The target is an oxidoreductase-like domain-containing protein from Betaproteobacteria, or possibly one domain of it: MSTEALLQPLSQARSQIALWQGRATQAAVTLRKPPPEPTSCCGRGCNGCVWEGYYGALGFWLEDAAEALAAV

Our starting binder is a nanobody: QVQLQESGGGLVQPGGSLRLSCAASGFTISRANFSWVRQAPGEGREWVSSILSRLGIIFYAKSVKGRFTIARDNVKNTLYLLMDSLKSDDTAVYYCAKFDRTGDDYEVSWGQGTQVTVSS

Predicted complex (target, then binder):
Amino acid sequence: MSTEALLQPLSQARSQIALWQGRATQAAVTLRKPPPEPTSCCGRGCNGCVWEGYYGALGFWLEDAAEALAAV
Amino acid sequence: QVQLQESGGGLVQPGGSLRLSCAASGFTISRANFSWVRQAPGEGREWVSSILSRLGIIFYAKSVKGRFTIARDNVKNTLYLLMDSLKSDDTAVYYCAKFDRTGDDYEVSWGQGTQVTVSS
Repeated sequence: MSTEALLQPLSQARSQIALWQGRATQAAVTLRKPPPEPTSCCGRGCNGCVWEGYYGALGFWLEDAAEALAAV
Repeated sequence: QVQLQESGGGLVQPGGSLRLSCAASGFTISRANFSWVRQAPGEGREWVSSILSRLGIIFYAKSVKGRFTIARDNVKNTLYLLMDSLKSDDTAVYYCAKFDRTGDDYEVSWGQGTQVTVSS
């Protein structure tokens, strides 16, 4: 399975990150850095698929973004 | 303690359909981050799909997009994976996973898994 075959869900993730970053900029709200994409080396603290760790971390980032903007 | 119980696996022919369930206890499913992950014999674990908490944002692996549907039923406190157009390559043990934040890190809670076998 090539690296290109894994990129489609990352396009969706990038779109969501950009959407919330844009909303934050418009509201003068600072968001923490989004999690690094899975094309980083796997094998540090992940037992199995690196993708499962990424989407878990992304979920928490999205929650933090939504809460930060709800406080405005 | 959080508990996850998968069910709904079985033997189906190629082109068939199954609905996997992940019954949750100890928390409210509508606010949690979930993934379905599968493991074929002799392979590493493969991420399948995620549904991200209150936002309801859904992601699919390319290998299953258009064939599988992740959903949650807040009334029954149950996560589902609806699998259509099954192929032999979909044969695996399917696990649901819940992610919980722990300080600067996270913890993963796993179910026991349910076997899906696609065979002619």

Residues are numbered sequentially along each chain, not by an antibody scheme. Nobody has measured binding here, so every structure and outcome is a computed prediction.

The site is mostly helical. The target presents a largely nonpolar surface around Tyr55, Leu58, Gly59, Phe60 and Leu62, with acidic Glu52 at one end and Glu63, Asp64 and Glu67 at the other. The nanobody's CDR2 loop also reaches target Gln12 and Gln16, CDR3 gathers around target Phe60, and the framework meets target Glu52. We build each design on the best design so far.

## Design 1

We begin in CDR3 with Asp105Gly, replacing an aspartate that has no lasting contact with the target. Predicted binding is about the same, so we keep the starting design. The glycine makes no steady contact either, although binder Arg101 gains a hydrogen bond to the backbone of target Phe60.

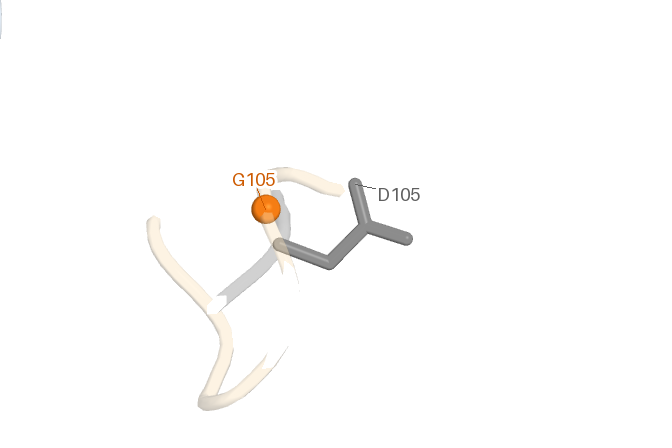
Asp105Gly, with the old side chain gray and the new residue orange; target residues, blue in close-ups, are too distant to appear here. The close-ups each come from a single predicted structure, whose polar contacts are dashed; the text goes by what most predictions agree on, which may be fewer bonds.

## Design 2

Next comes Leu52Lys + Phe59Tyr + Arg101Ser. The leucine rests on target Leu58 and Gly59, and the phenylalanine on target Gln12, Ala13, Tyr55 and Leu58. The arginine lies against target Phe60 and forms a salt bridge with Asp64. The combination is expected to hurt. It cannot be placed reliably on the target, and we cannot yet separate the replacements.

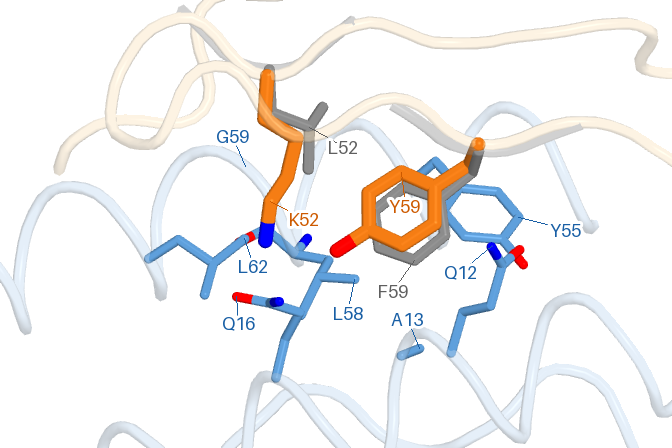
Leu52Lys + Phe59Tyr, overlaid on the earlier pose near target Tyr55, Leu58 and Gly59.

## Design 3

Leu52Tyr puts a ring where CDR2 meets target Leu58 and Gly59. This is expected to make little difference, and we leave it aside. The tyrosine hydrogen bonds to the backbone of target Tyr55 and touches Gly59 and Leu62. Framework contacts with target Glu52 and Ala5 disappear, perhaps cancelling the gain.

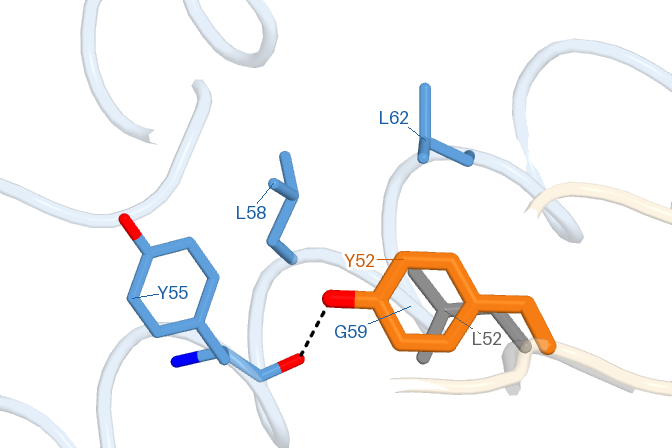
Leu52Tyr beside target Tyr55, Leu58, Gly59 and Leu62.

## Design 4

Asn33Asp + Leu52Ile + Phe99Ala alters all three loops. The asparagine and leucine both touch target Gly59, while the phenylalanine spans target Glu52, Gly56 and Phe60. Predicted binding holds roughly level. The binder's placement is uncertain, so contacts cannot tell us why losing a large ring is tolerated.

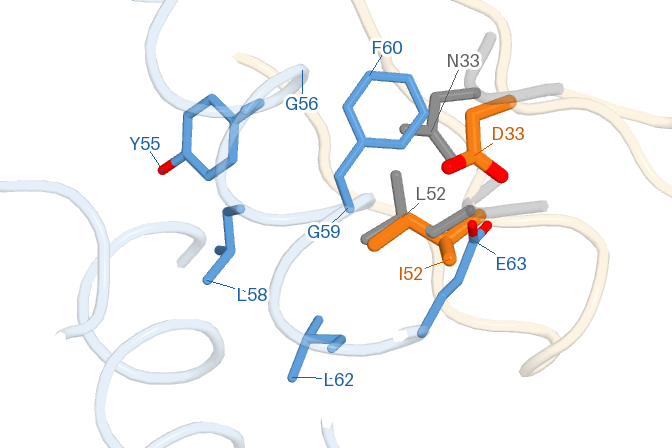
Asn33Asp + Leu52Ile near target Leu58, Gly59 and Glu63.

## Design 5

Ile29Val trims a CDR1 residue that makes no consistent target contact. It is expected neither to help nor to hurt. Even this mild replacement leaves the pose unsettled, which suggests that the starting arrangement is only weakly defined.

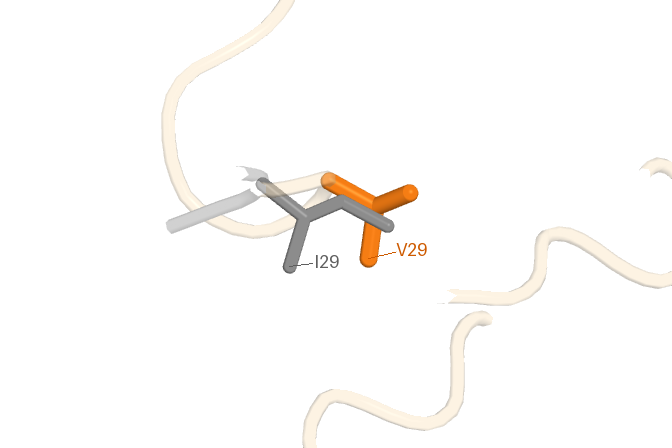
Ile29Val, with no target residue near enough to draw.

## Design 6

Now take Arg101Ser alone. Besides meeting target Phe60 and Asp64, this arginine sits near the like charge of target Arg32. The replacement is predicted to impair binding. No dependable pose emerges, but losing the packing and salt bridge probably costs more than relieving any repulsion gains.

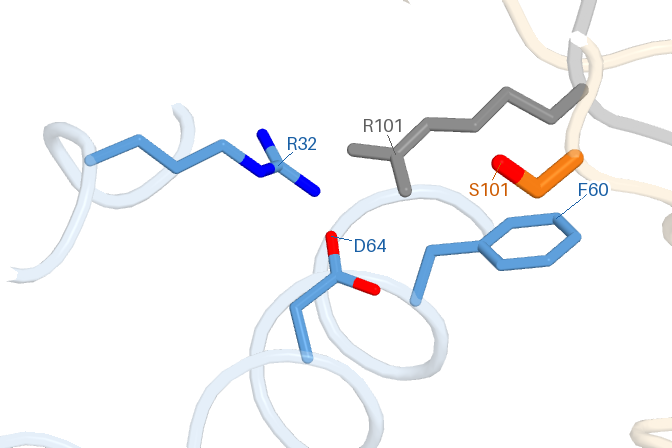
Arg101Ser with target Arg32, Phe60 and Asp64.

## Design 7

Arg101Met offers a long, uncharged side chain where the arginine meets target Phe60 and Asp64. This too is expected to hurt. We have no trustworthy contacts for methionine, but length alone seems insufficient, pointing to a role for arginine's charged tip.

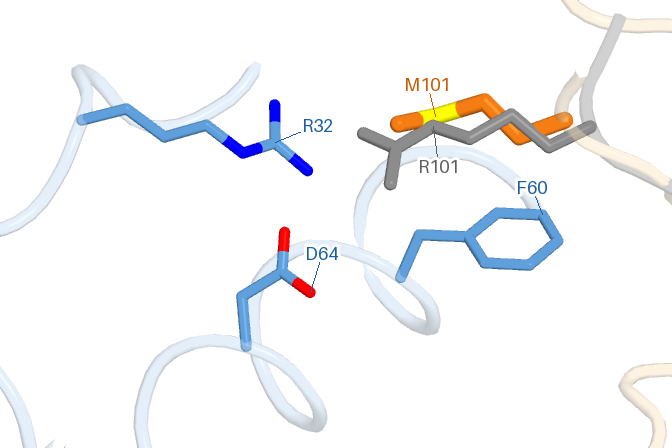
Arg101Met with target Arg32, Phe60 and Asp64.

## Design 8

Asn33Leu + Phe59Gln + Arg101Tyr changes residues that touch target Gly59, Tyr55 and Phe60, respectively. Together they are predicted to impair binding, and the pose is unresolved. Tyrosine cannot form the arginine's salt bridge, though the other replacements may also contribute.

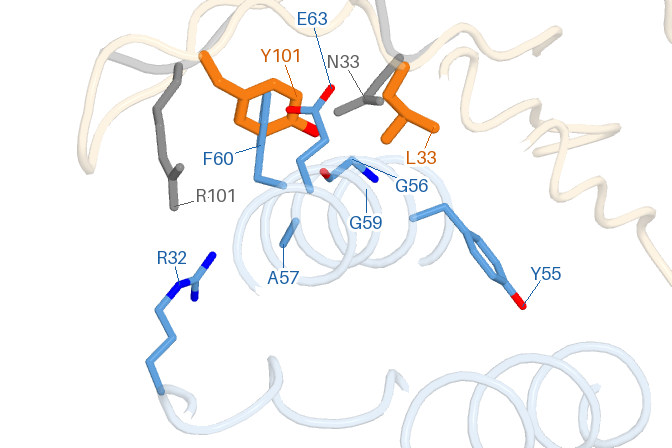
Asn33Leu + Arg101Tyr, overlaid on the earlier pose near target Arg32, Gly59 and Phe60.

## Design 9

In Arg54Lys + Phe59Tyr + Arg101Phe, the outgoing arginines pair with target Glu67 and Asp64, respectively, and the outgoing ring lies against target Tyr55. The set is expected to hurt. Without a reliable pose, we can only suspect the charge lost at binder position 101, since the other replacements are conservative.

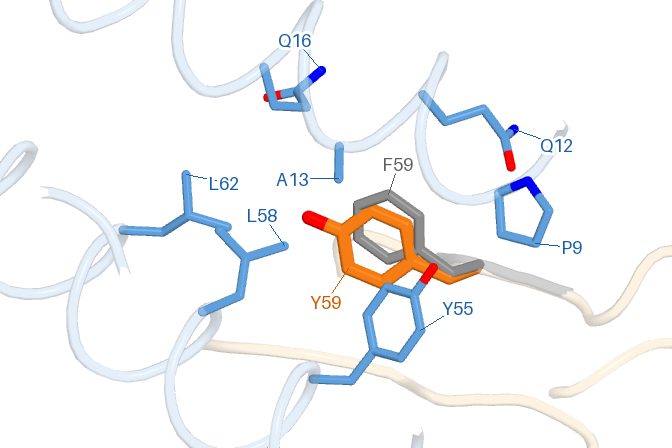
Phe59Tyr, overlaid on the earlier pose near target Gln12, Ala13, Tyr55 and Leu58.

## Design 10

Consider Arg54Lys + Phe99Trp + Asp100Ile. The arginine pairs with target Glu67, the phenylalanine covers target Glu52, Gly56 and Phe60, and the aspartate only grazes Phe60. Predicted binding is essentially unchanged.

Lysine keeps the salt bridge, tryptophan also reaches target Gly53, and isoleucine stays peripheral. Binder Arg45 loses its salt bridge to target Glu52, so gains and losses may balance.

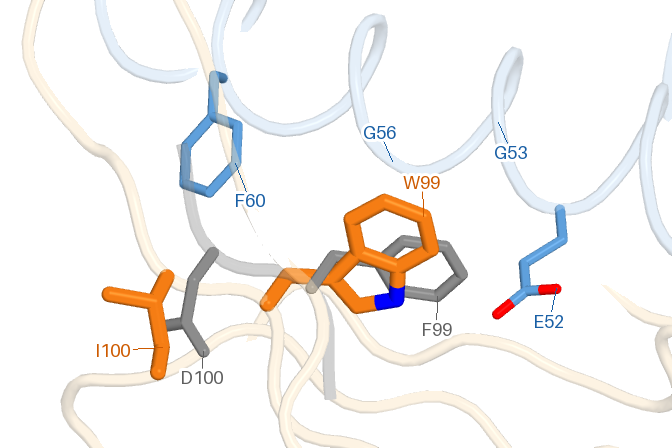
Phe99Trp + Asp100Ile beside target Glu52, Gly53, Gly56 and Phe60.

## Design 11

Ser50Gln + Leu52Ile + Phe59Val stays within CDR2. The serine brushes target Tyr55, while the leucine and phenylalanine both lean on target Leu58. This design is predicted to impair binding. Its placement is unclear, but a small valine plausibly covers less of the target than the ring does.

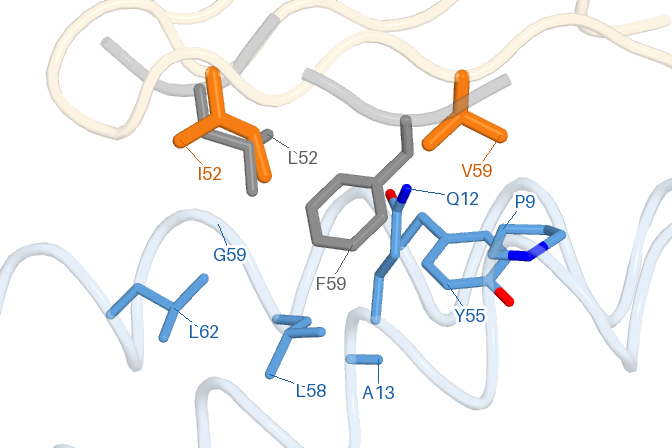
Leu52Ile + Phe59Val near target Gln12, Tyr55, Leu58 and Gly59.

## Design 12

Ser50Leu + Leu52Ile + Arg54Ser replaces the same serine and leucine, along with the partner of target Glu67. Little net change is expected, and the starting design remains the best design so far.

The binder shifts. Its Leu50 meets target Tyr55, its Ile52 meets target Gly59, Leu62 and Glu63, and its Ser54 hydrogen bonds to that glutamate. Losing the salt bridge and some packing on target Glu52 may offset these additions.

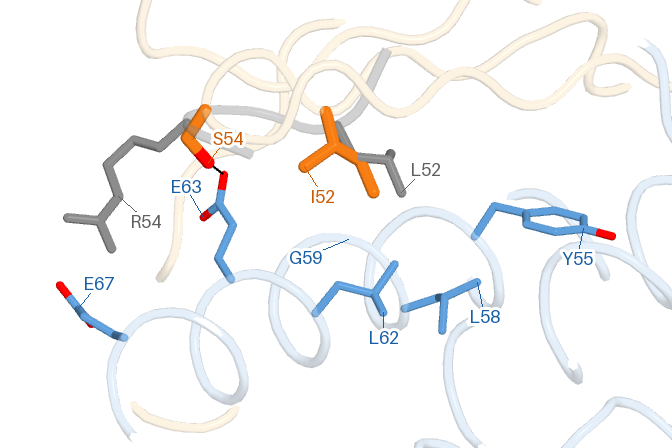
Leu52Ile + Arg54Ser near target Gly59, Leu62, Glu63 and Glu67.

## Design 13

With Leu52Trp + Ile58Asn + Arg101Phe, we replace the leucine over target Gly59, an isoleucine skimming target Gln12, and the arginine paired with target Asp64. The replacements are expected to hurt. There is no settled pose, but the result matches every earlier removal of binder Arg101.

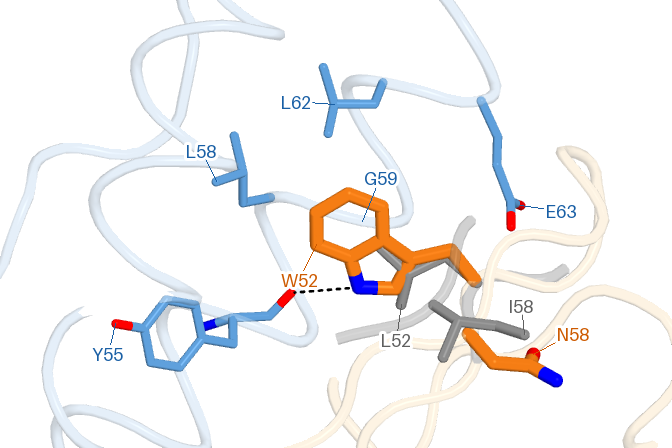
Leu52Trp + Ile58Asn near target Tyr55, Leu58, Gly59 and Leu62.

## Design 14

Now we try Arg31Thr + Leu52Tyr + Val108Ala. The arginine hardly reaches target Glu63, the leucine sits on target Leu58 and Gly59, and the valine has no regular target partner. This combination is predicted to improve binding and becomes the best design so far.

The tyrosine touches target Tyr55, Gly59 and Leu62 and hydrogen bonds to the Tyr55 backbone, while binder Arg101 bonds to the backbone of target Phe60. Neither threonine nor alanine holds a contact. Since Leu52Tyr alone is neutral, the contacts do not fully explain the gain, and credit belongs to the set.

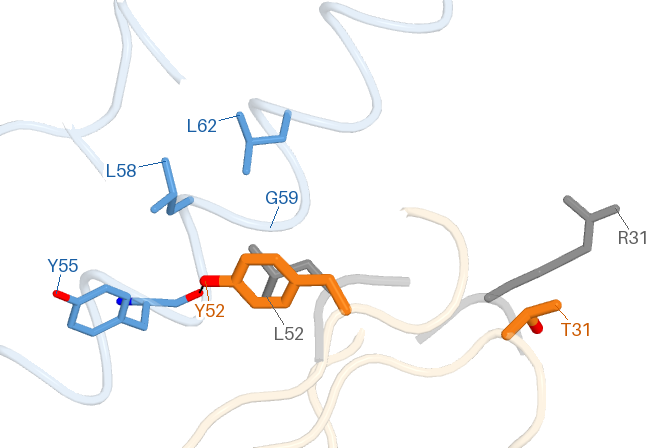
Arg31Thr + Leu52Tyr with target Tyr55, Leu58, Gly59 and Leu62.

## Design 15

On this new background comes Tyr52Leu + Arg54Glu + Ile58Lys. The tyrosine bonds to target Tyr55, the arginine now pairs with target Glu63, and the isoleucine's backbone bonds to target Gln12. The change is expected to hurt. The pose is uncertain, but placing glutamate beside an acidic patch and giving up the tyrosine are both plausible costs.

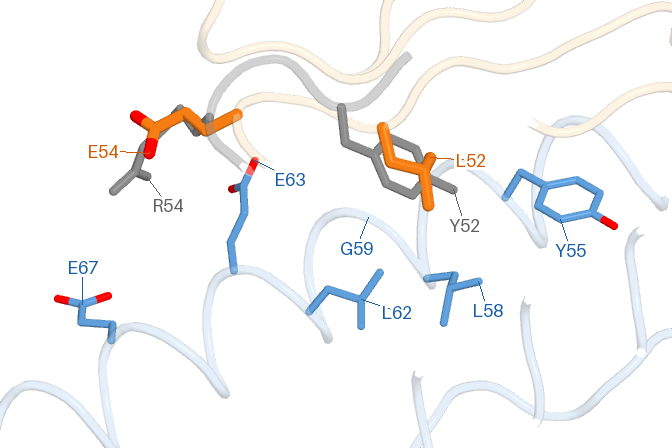
Tyr52Leu + Arg54Glu near target Tyr55, Leu62, Glu63 and Glu67.

## Design 16

Arg54Tyr + Arg101Gln + Tyr106Phe replaces the arginines paired with target Glu63 and Asp64, and a tyrosine lying on target Gly53, Ala57 and Phe60. It is predicted to impair binding severely. We have no reliable structure, but removing both positive charges from the target's acidic end is a likely contributor.

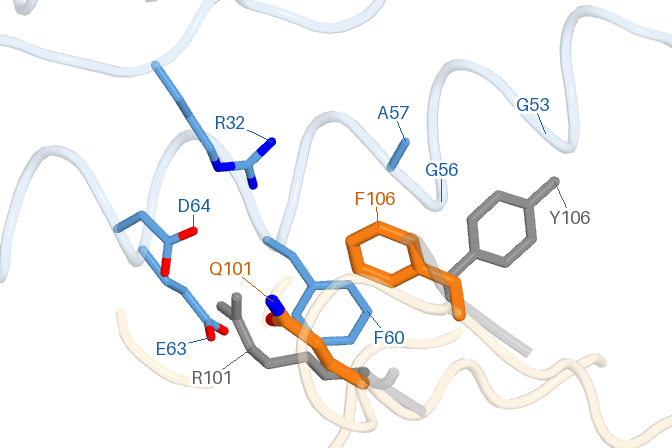
Arg101Gln + Tyr106Phe, overlaid on the earlier pose near target Arg32, Phe60 and Asp64.

## Design 17

Ile57Leu + Asp100Ser + Asp105Gly works at the margins. The isoleucine lightly touches target Gln12, Gln16 and Leu62, and both aspartates graze target Phe60. The set is expected to help, and we carry all three replacements forward.

Leucine settles against target Gln16, serine remains marginal, and glycine has no steady contact. Better packing or less negative charge near an acidic target could be responsible, although Asp105Gly alone is neutral in the starting design.

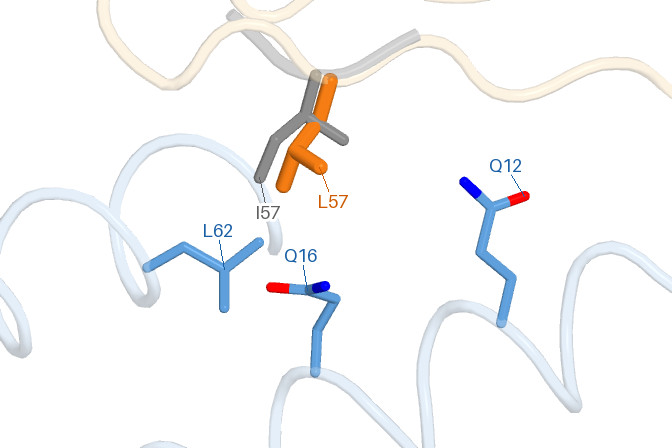
Ile57Leu beside target Gln12, Gln16 and Leu62.

## Design 18

Phe99His changes a CDR3 ring that currently rests on target Gly56 and Phe60. It is predicted to improve binding greatly, giving us a new best design so far.

Histidine keeps those contacts and both touches and hydrogen bonds to target Glu52. Binder Val37 returns to that glutamate, although binder Arg45 loses its salt bridge there, and binder Tyr52 gains a bond to the backbone of target Gly59. Histidine probably suits this spot because its compact ring combines packing with a well-placed hydrogen bond donor. Phenylalanine and alanine side chains have no donor, and the bulkier tryptophan shows no such bond.

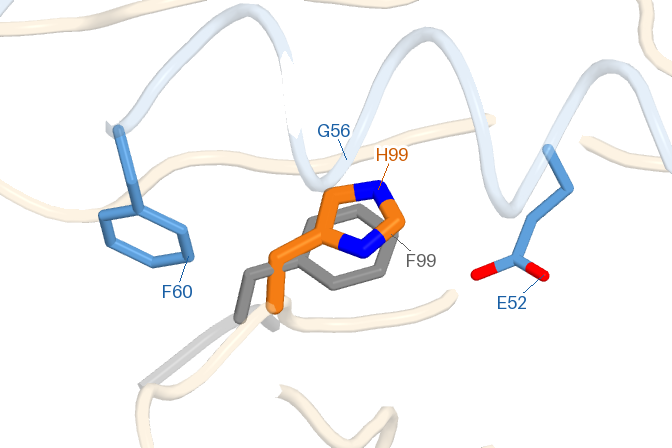
Phe99His with target Glu52, Gly56 and Phe60.

## Design 19

Next is Asn33Ile + Tyr52Ile + Phe59Met. The asparagine hydrogen bonds to target Glu63, the tyrosine bonds to the backbone of target Tyr55 and Gly59, and the phenylalanine covers target Gln12, Ala13 and Tyr55. This is expected to hurt badly, so we do not keep it.

Both isoleucines touch target Gly59 and Glu63, and methionine meets target Gln12, Tyr55 and Leu58. The old side chains' hydrogen bonds are gone, however, as is a salt bridge from binder Arg101 to target Glu63. Nonpolar contact apparently cannot make up for these polar links, though we cannot assign the loss to one replacement.

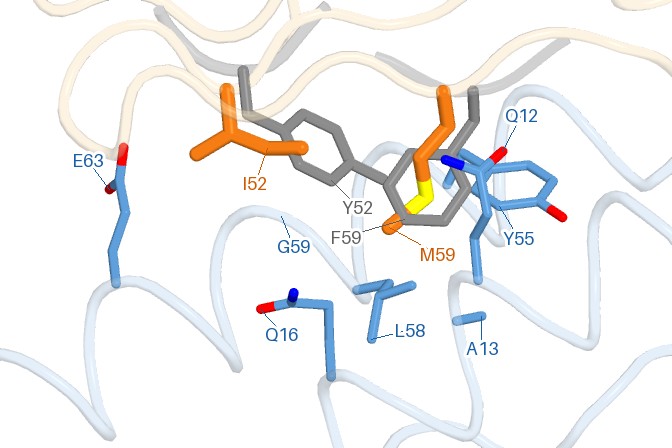
Tyr52Ile + Phe59Met near target Gln12, Tyr55, Gly59 and Glu63.

## What the predictions favor

The best design overall is Design 18: QVQLQESGGGLVQPGGSLRLSCAASGFTISTANFSWVRQAPGEGREWVSSIYSRLGLIFYAKSVKGRFTIARDNVKNTLYLLMDSLKSDDTAVYYCAKHSRTGDGYEASWGQGTQVTVSS

It carries Arg31Thr + Leu52Tyr + Ile57Leu + Phe99His + Asp100Ser + Asp105Gly + Val108Ala. Together these are predicted to improve binding greatly over the start, with moderate confidence in the modelled interface.

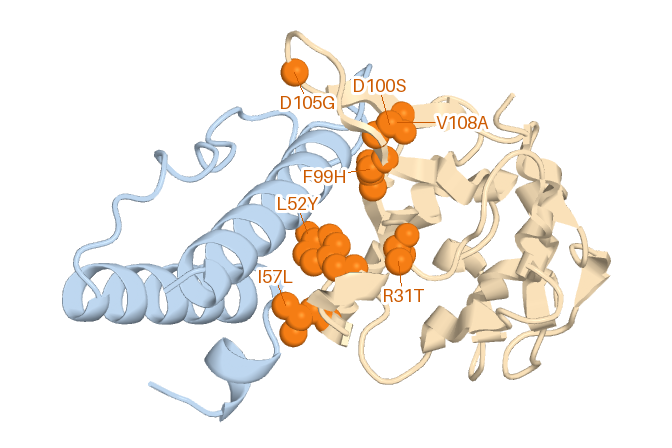
The whole final complex, with the target pale blue, the binder pale orange and side chains that differ from the start as orange spheres.

So what does this target want? The predictions favor side chains that lie against its helix while making polar bonds. The clearest cases are binder His99, facing target Glu52, and binder Arg101, which lies on target Phe60 and pairs with Glu63 and Asp64. With less direct evidence, they favor tyrosine at binder position 52 to reach the helix backbone, an aromatic ring at 59 against target Tyr55, and a hydrogen bonding residue at 33. Binder Tyr106 and the framework's Val37, Trp47 and Trp110 supply the surrounding packing.

Above all, the predictions argue against replacing binder Arg101, since every design that does so fares worse. They also suggest avoiding negative charge near target Glu63 and Glu67, and avoiding purely nonpolar side chains where the binder already makes hydrogen bonds.